Biochemist: The target is a short chain dehydrogenase: MKKQGNGGSIINVSSVNGIMAIPTIANYNASKGGINNLTRSMSLALAPYNIRVNAVAPGSILTDVLKSVVSNKEAMEKVLSRTPMLRAGEPIEIGNVVKFFASEDASYITGQILYVDGGRMALNYTVPVPEEVLSSLE

The starting minibinder is: GNFFGGDSVDLILARLKDDDDDDDRFVAVLVDGDAFFSAEEVYAALSKDDKDRDPKIFRVKNMSEMFEILAKYSDDDDFPVPPFPDR

Modelled complex:
């Protein structure tokens, strides 16, 4: 156990749109891109103080905001066609990554952006969205 | 905005109390104007399985405010405050 307890973990919330872009949300895209490099800058400045700095970069997360944006099956199909896991993530799934970054299990991880996106960033085009999946959203 | 296009940033702070020792480590989560993922949702996720963490949410306008809050929360006279020391 260290006697000095001044270390910590900072987790910035970025987005897949910190590296990818949607043309109608330019300020959001720019802000999240900036957060990625701020994460790196902070990690360097704070490492001497035993403070790690990382970012979680979510894809589509099933929040009230997402539900209001994708109000019909066609809009949700577009979202899911870019999500190989064929579902939105849950807020707790982001929280679990935050807990991991905060934990001693991440003690050598700093300056990193982790995409938590159901496979979106690995995917070039789209995946088929089965009708069974779309029907379950009604 | 003061970070990257928002008017403010939500800062969620908690201490790591996974055991009963004197660990002063902290967790801070910064949410910058995220239309699709909010500070309240991060707070709920952090609080779900560990009520002893007692996370707190602060609205901060810039990095100086953020570090002032972190310094007070860390209870450490040597906690870095901008501008950072020369190294």
């Amino acid at each position: 156990m260290k006697k000095q307890g001044n270390g910590g973990s900072i987790i910035n919330v970025s987005s897949v749109n910190g590296i990818m872009a949607i043309p109608t949300i330019a300020n959001y895209n720019a802000s999240k891109g900036g957060i990625n490099n701020l994460t790196r800058s902070m990690s360097l400045a704070l490492a001497p103080y035993n403070i790690r700095v990382n970012a979680v970069a979510p894809g589509s997360i099933l929040t009230d905001v997402l539900k209001s944006v994708v109000s019909n099956k066609e809009a949700m199909e577009k979202v899911l066609s870019r999500t190989p896991m064929l579902r939105a993530g849950e807020p707790i799934e982001i929280g679990n990554v935050v807990k991991f970054f905060a934990s001693e299990d991440a003690s050598y991880i700093t300056g990193q952006i982790l995409y938590v996106d159901g496979g979106r960033m690995a995917l070039n085009y789209t995946v088929p969205v089965p009708e069974e999946v779309l029907s379950s959203l009604e | 905005g003061n970070f990257f296009g928002g008017d403010s940033v939500d800062l969620i702070l908690a201490r790591l109390k996974d055991d009963d020792d004197d660990d002063d480590r902290f967790v801070a989560v910064l949410v910058d104007g995220d239309a699709f993922f909010s500070a309240e949702e991060v707070y709920a996720a952090l609080s779900k399985d560990d009520k002893d963490r007692d996370p707190k949410i602060f609205r901060v306008k810039n990095m100086s405010e953020m570090f002032e809050i972190l310094a007070k929360y860390s209870d450490d006279d040597d906690f870095p405050v901008p501008p950072f020391p020369d190294r």

Structural biologist: Every structure and outcome here is a computed prediction, not a measurement.

Biochemist: Binder Leu30 forms backbone hydrogen bonds with target Ile11 and Val13 and touches Asn12; binder Lys72 has no steady partner. Does the binder bind better with Leu30Pro+Lys72Glu?

Structural biologist: Yes, better in the prediction, so this mutant becomes the running best. Pro30 keeps target Asn12 but loses those hydrogen bonds, while binder Phe67 gains target Ile10. The contacts don't readily explain the improvement.

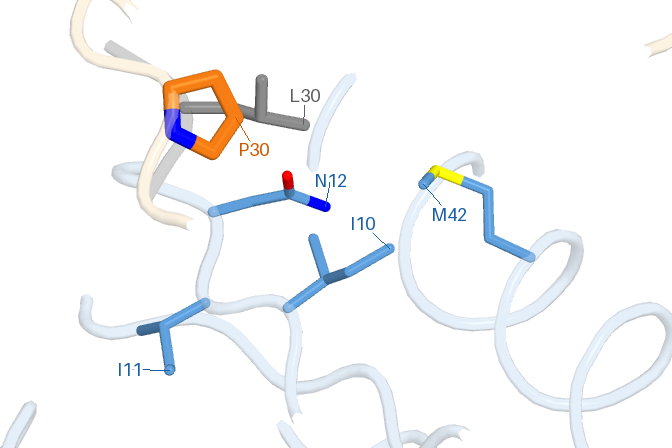
Leu30Pro beside target Ile10, Ile11 and Asn12, with the old side chain gray, the new orange and target residues blue. Each close-up shows one of several predicted models, with close polar atoms joined by dashes; the text goes by what most predictions agree on, which may be fewer bonds.

Biochemist: Binder Asp23 grazes target Asn6, and binder Met63 rests against target Leu38. Is binding gained or reduced with Asp23Glu+Met63Leu?

Structural biologist: Neither; predicted binding is about unchanged, and the running best stays. Glu23 meets target Asn6, and Leu63 switches to target Met42, probably an even hydrophobic trade.

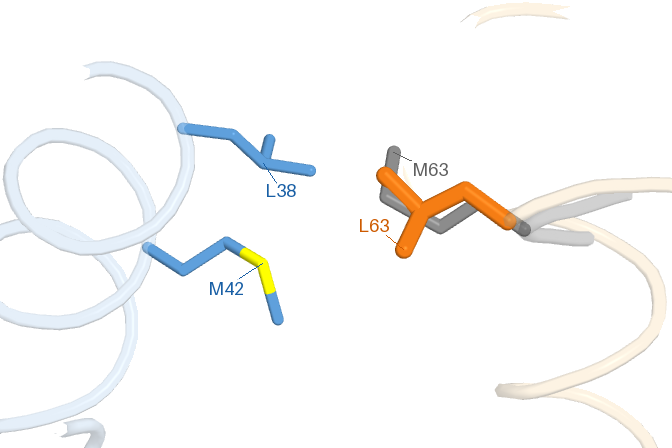
Met63Leu with target Leu38 and Met42.

Biochemist: Binder Asp32 brushes target Lys32; binder Val42 lacks steady contact. Would you expect Asp32Ala+Val42Leu to loosen the hold?

Structural biologist: No, the modelled hold is much the same, so neither edit is kept. Leu42 reaches target Ile94, while Ala32 has no partner; a small gain and loss may cancel.

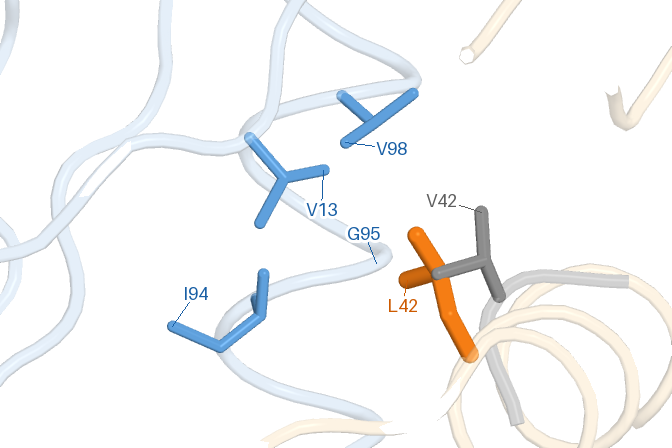
Val42Leu near target Ile94, Gly95 and Val98.

Biochemist: Binder Phe3 skims target Ile35 and Leu38. Binder Arg25 touches target Asn6 and Gly7 and salt-bridges Glu104. Does Phe3Val+Arg25Gln bind better?

Structural biologist: No, it is predicted to be far worse, with no reliable placement on the target. Neutral glutamine cannot keep the salt bridge, though shrinking Phe3 may also matter.

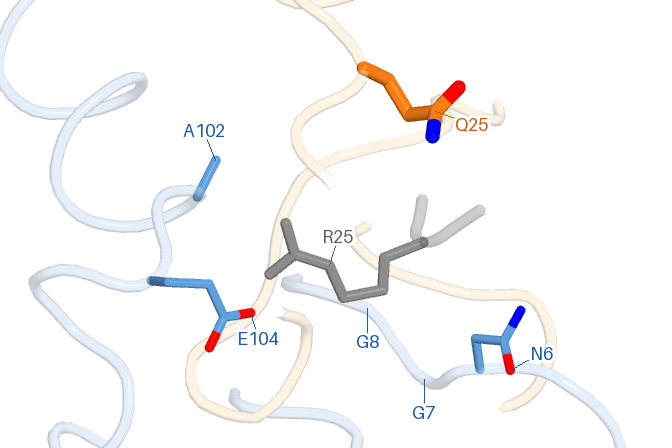
Arg25Gln laid onto the earlier pose, near target Asn6, Gly7 and Glu104.

Biochemist: Binder Gly5 grazes target Ser31, and binder Pro30 sits against target Asn12. Is binding gained or reduced with Gly5Thr+Pro30Gly?

Structural biologist: Greatly reduced, by prediction, and no dependable complex emerges. Glycine may make the strand too flexible, or threonine may strain the loop.

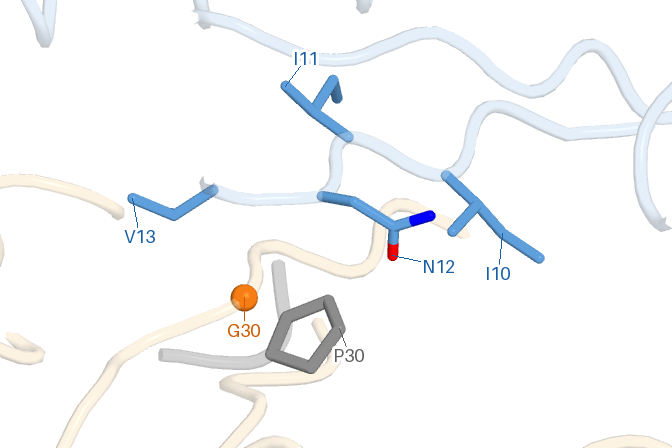
Pro30Gly alongside target Ile10 through Val13.

Biochemist: Binder Val27 and Phe37 touch target Ala102 and Ile94, respectively. Would you expect Val27Ile+Phe37Arg to loosen the hold?

Structural biologist: Yes, the predicted hold loosens sharply, leaving the pose uncertain. Putting arginine's charge into a hydrophobic patch seems the likelier cause, but the edits aren't separated.

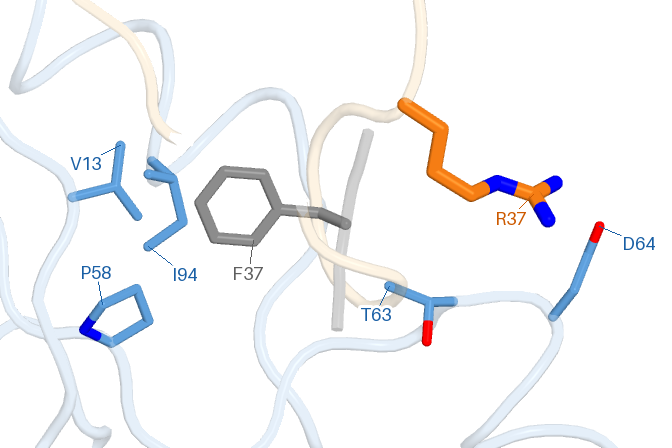
Phe37Arg laid onto the earlier pose, near target Val13, Pro58 and Ile94.

Biochemist: Binder Pro30 contacts target Asn12; binder Phe84 covers target Ala45 and Leu46. Does Pro30Leu+Phe84Val bind better?

Structural biologist: No, computed binding is far worse. The pose shifts, and Leu30 regains its backbone bonds to target Ile11 and Val13, but Val84 loses steady contact and binder Phe67 leaves target Ile10. Lost aromatic packing may outweigh the restored bonds.

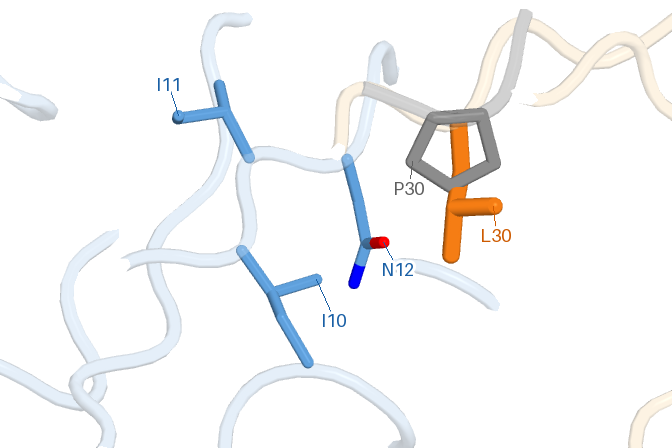
Pro30Leu with target Ile10, Ile11 and Asn12.

Biochemist: Binder Arg25 pairs with target Glu104, and binder Val27 meets target Ala102. Is binding gained or reduced with Arg25Ser+Val27Tyr?

Structural biologist: Predicted binding is heavily reduced. The binder sits differently, with neither new residue engaged. Serine gives up the charge pair, and tyrosine probably crowds the strand.

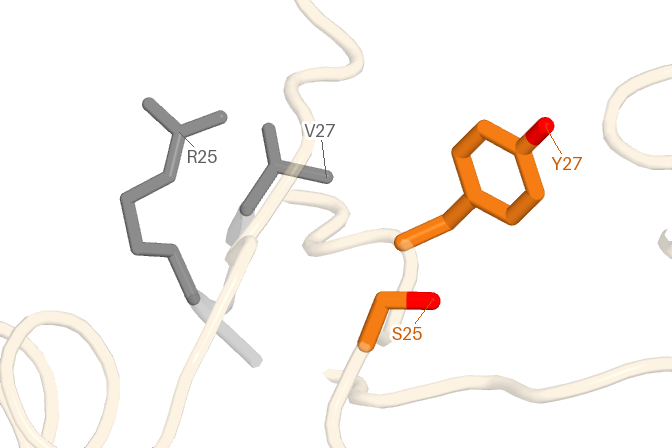
Arg25Ser+Val27Tyr, with the old binder laid onto the new pose.

Biochemist: Binder Leu70 brushes target Ile10, while binder Pro80 nestles among target Leu46, Tyr49 and Ile51. Would you expect Leu70Asp+Pro80Val to loosen the hold?

Structural biologist: Yes, the modelled hold is far looser, with no trustworthy pose. Aspartate may disrupt its helix's hydrophobic face, and valine may lose the loop shape that proline sets.

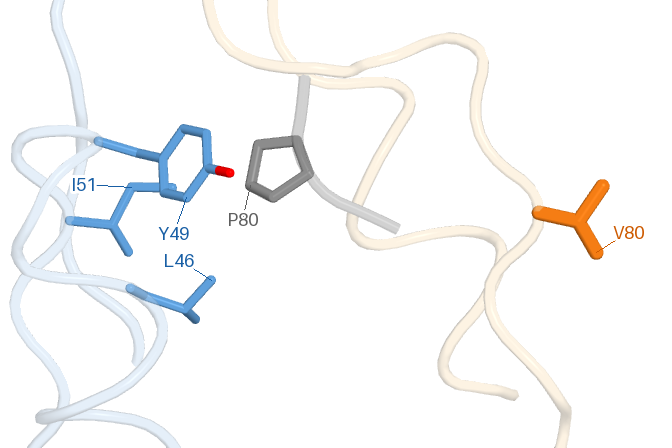
Pro80Val laid onto the earlier pose, beside target Leu46, Tyr49 and Ile51.

Biochemist: Binder Val27 lies against target Ala102; binder Lys48 skims target Ile92 and Lys99. Does Val27Tyr+Lys48Glu bind better?

Structural biologist: No, far worse in the prediction, which cannot place it reliably. Both Tyr27 mutants fare badly, suggesting the ring is too bulky, although each carries another edit.

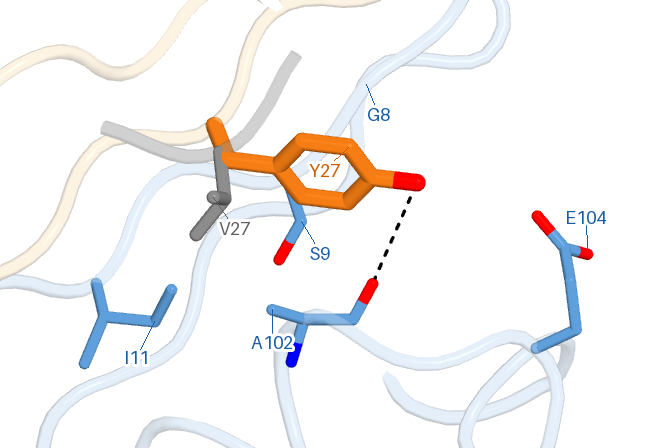
Val27Tyr near target Ser9, Ile11 and Ala102.

Biochemist: Binder Phe4 touches target Ile35 and Leu38, and binder Leu46 touches target Val98. Is binding gained or reduced with Phe4Leu+Leu46Thr?

Structural biologist: Reduced, as modelled. Leu4 has no steady partner, while Thr46 contacts target Gly95 and Val98. Binder Glu41 and Ala45 also lose contacts, so the smaller side chains probably fit less snugly.

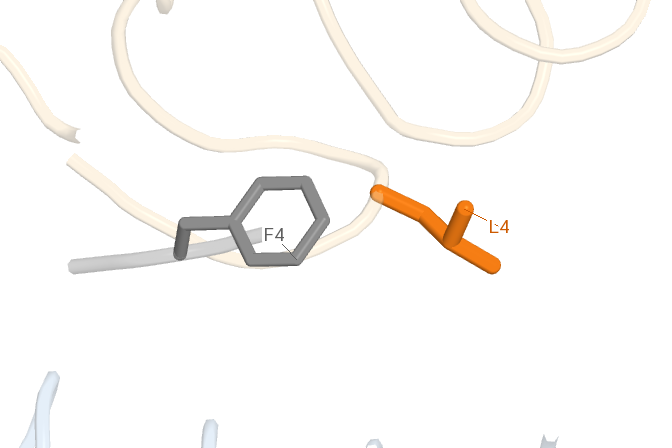
Phe4Leu, with the old binder laid onto the new pose.

Biochemist: Binder Phe36 touches target Val65, and its backbone hydrogen-bonds to target Thr63. Binder Glu41 meets target Pro91. Would you expect Phe36Asp+Glu41Asp to loosen the hold?

Structural biologist: Yes, it is predicted to loosen greatly, and no convincing arrangement appears. Losing the ring and shortening residue 41 plausibly removes packing, and target Asp64 may repel the added charge.

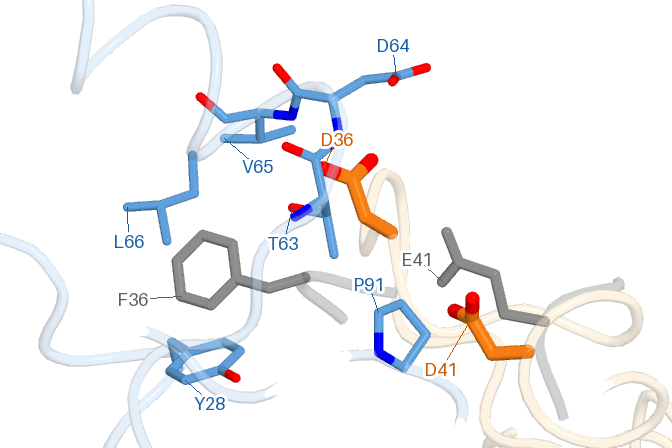
Phe36Asp+Glu41Asp laid onto the earlier pose, near target Thr63, Asp64, Val65 and Pro91.

Biochemist: With binder Val27 against target Ala102, and binder Phe36 at target Thr63 and Val65, does Val27Leu+Phe36Trp bind better?

Structural biologist: No, about the same by prediction, so it isn't kept. Leu27 retains target Ala102; Trp36 loses the hydrogen bond but meets target Tyr28, Val65 and Leu66. Both sites seem to tolerate these larger hydrophobic replacements.

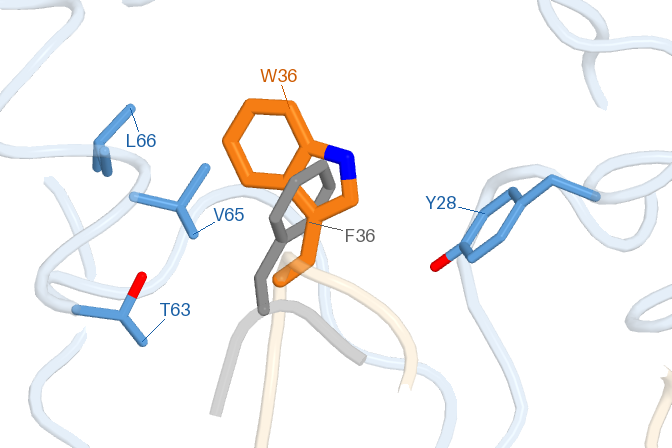
Phe36Trp with target Tyr28, Val65 and Leu66.

Biochemist: Neither Val42 nor Asp52 of the binder steadily contacts the target. Is binding gained or reduced with Val42Leu+Asp52Phe?

Structural biologist: Predicted binding is gained, making this the running best. Leu42 reaches target Ile94, and Phe52 lies against target Lys99, probably along its hydrocarbon stem. Binder Asp34 also gains target Tyr28 and a salt bridge to Lys32. Val42Leu made no clear difference alongside Asp32Ala, which hints at Phe52 or the combination.

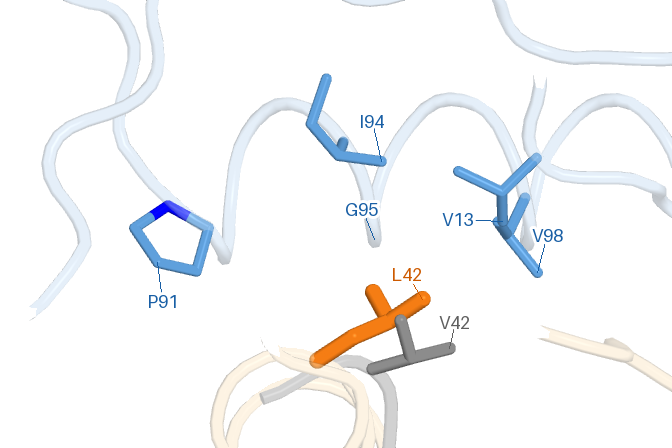
Val42Leu among target Val13, Pro91, Ile94 and Val98.

Biochemist: Binder Gly33 and Glu68 have no lasting target contacts. Would you expect Gly33Ser+Glu68Asp to loosen the hold?

Structural biologist: No, the computed hold is essentially unchanged, and the running best stands. Neither replacement engages the target, which probably explains it.

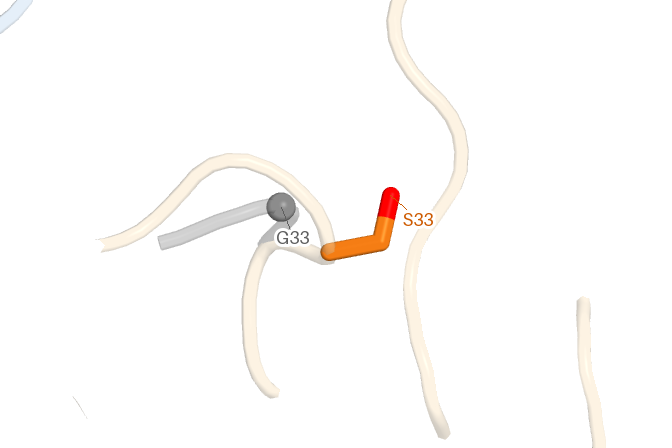
Gly33Ser in the binder.

Biochemist: Binder Phe37 now contacts target Val13, Pro58, Ile61 and Ile94; binder Asp75 has no steady partner. Does Phe37Ile+Asp75Gly bind better?

Structural biologist: No, predicted binding is about the same, and neither edit carries forward. Ile37 meets target Thr63, Pro91 and Ile94, while Gly75 stays unengaged. Position 37 apparently needs hydrophobic character more than a ring.

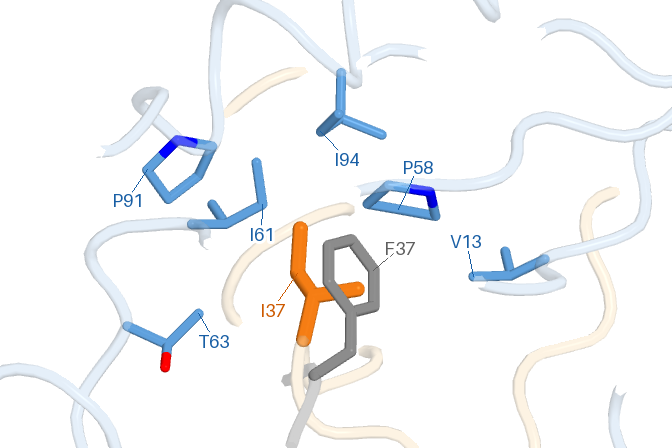
Phe37Ile amid target Val13, Pro58, Thr63, Pro91 and Ile94.

Biochemist: Binder Val27 still touches target Ala102, and binder Phe36 now rests on target Ile25 and Tyr28. Is binding gained or reduced with Val27Asn+Phe36Met?

Structural biologist: Reduced, in the prediction. Asn27 keeps target Ala102 and hydrogen-bonds to Ser9, but Met36 retains only target Tyr28, and binder Asp34 loses its salt bridge. The new bond may not repay those losses and the cost of burying an amide.

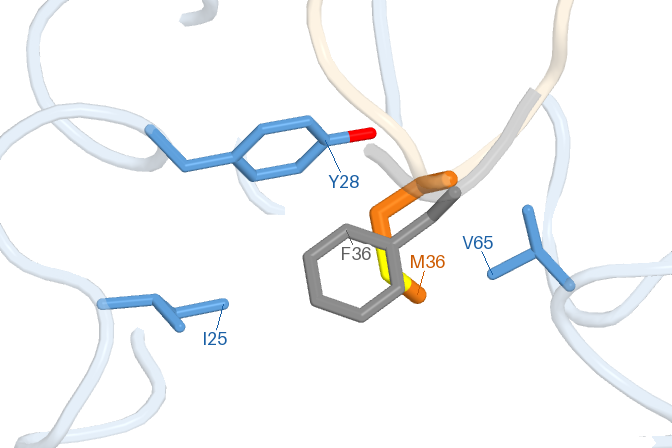
Phe36Met with target Ile25, Tyr28 and Val65.

Biochemist: Binder Leu16 touches target Ala102 and Ser103. Binder Phe26 makes backbone bonds with target Gly7 and Ser9 and contacts Gly7, Gly8, Ile10 and Ile51. Would you expect Leu16Tyr+Phe26Leu to loosen the hold?

Structural biologist: No, the predicted hold tightens, and both edits are kept. Tyr16 adds target Lys99, while Leu26 retains only the backbone bond to target Ser9. Binder Asp18 gains target Ser103 and a hydrogen bond to Glu104's backbone, and binder Phe52 gains target Ala102. Fuller coverage there may outweigh the lost packing, though neither edit is isolated.

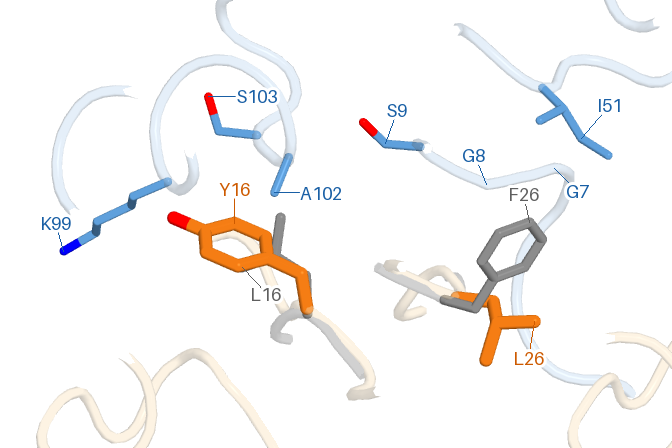
Leu16Tyr+Phe26Leu with target Gly7, Ser9, Ile51, Lys99, Ala102 and Ser103.

Biochemist: Which design is best overall?

Structural biologist: That mutant, predicted to bind far better than the start, with a confidently modelled interface. It carries Leu16Tyr+Phe26Leu+Leu30Pro+Val42Leu+Asp52Phe+Lys72Glu: GNFFGGDSVDLILARYKDDDDDDDRLVAVPVDGDAFFSAEELYAALSKDDKFRDPKIFRVKNMSEMFEILAEYSDDDDFPVPPFPDR

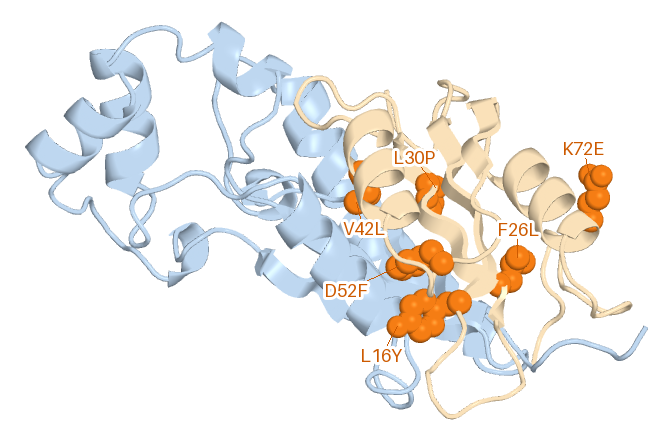
The final complex, with the target pale blue, the binder pale orange and side chains that differ from the start as orange spheres.

Biochemist: What does this target want from a binder?

Structural biologist: The predictions favor a strand whose residues 26 and 28 pair with the target's backbone at Ser9 and Ile11, flanked by hydrophobic packing. Along that strand, they favor Arg25 opposite target Glu104, a modest aliphatic residue at 27 against target Ala102, and proline at 30.

On one flank, they favor an aromatic at binder position 36 near target Tyr28, hydrophobic residues at 37, 42 and 46 for target Ile94 and Val98, and rings at 16 and 52 around target Lys99 and Ala102. Binder Asp34 and Asp49 complement target Lys32 and Lys99. On the other flank, binder Phe4, Phe67, Pro80 and Phe84 cover the patch containing target Leu38, Met42, Leu46 and Ile51.

Because the edits come in pairs, individual preferences remain inferences. Still, the predictions argue against tyrosine at 27, glycine at 30, charges replacing the hydrophobic residues at 36, 37 or 70, and shrinking the binder's outlying phenylalanines at 3, 4 and 84.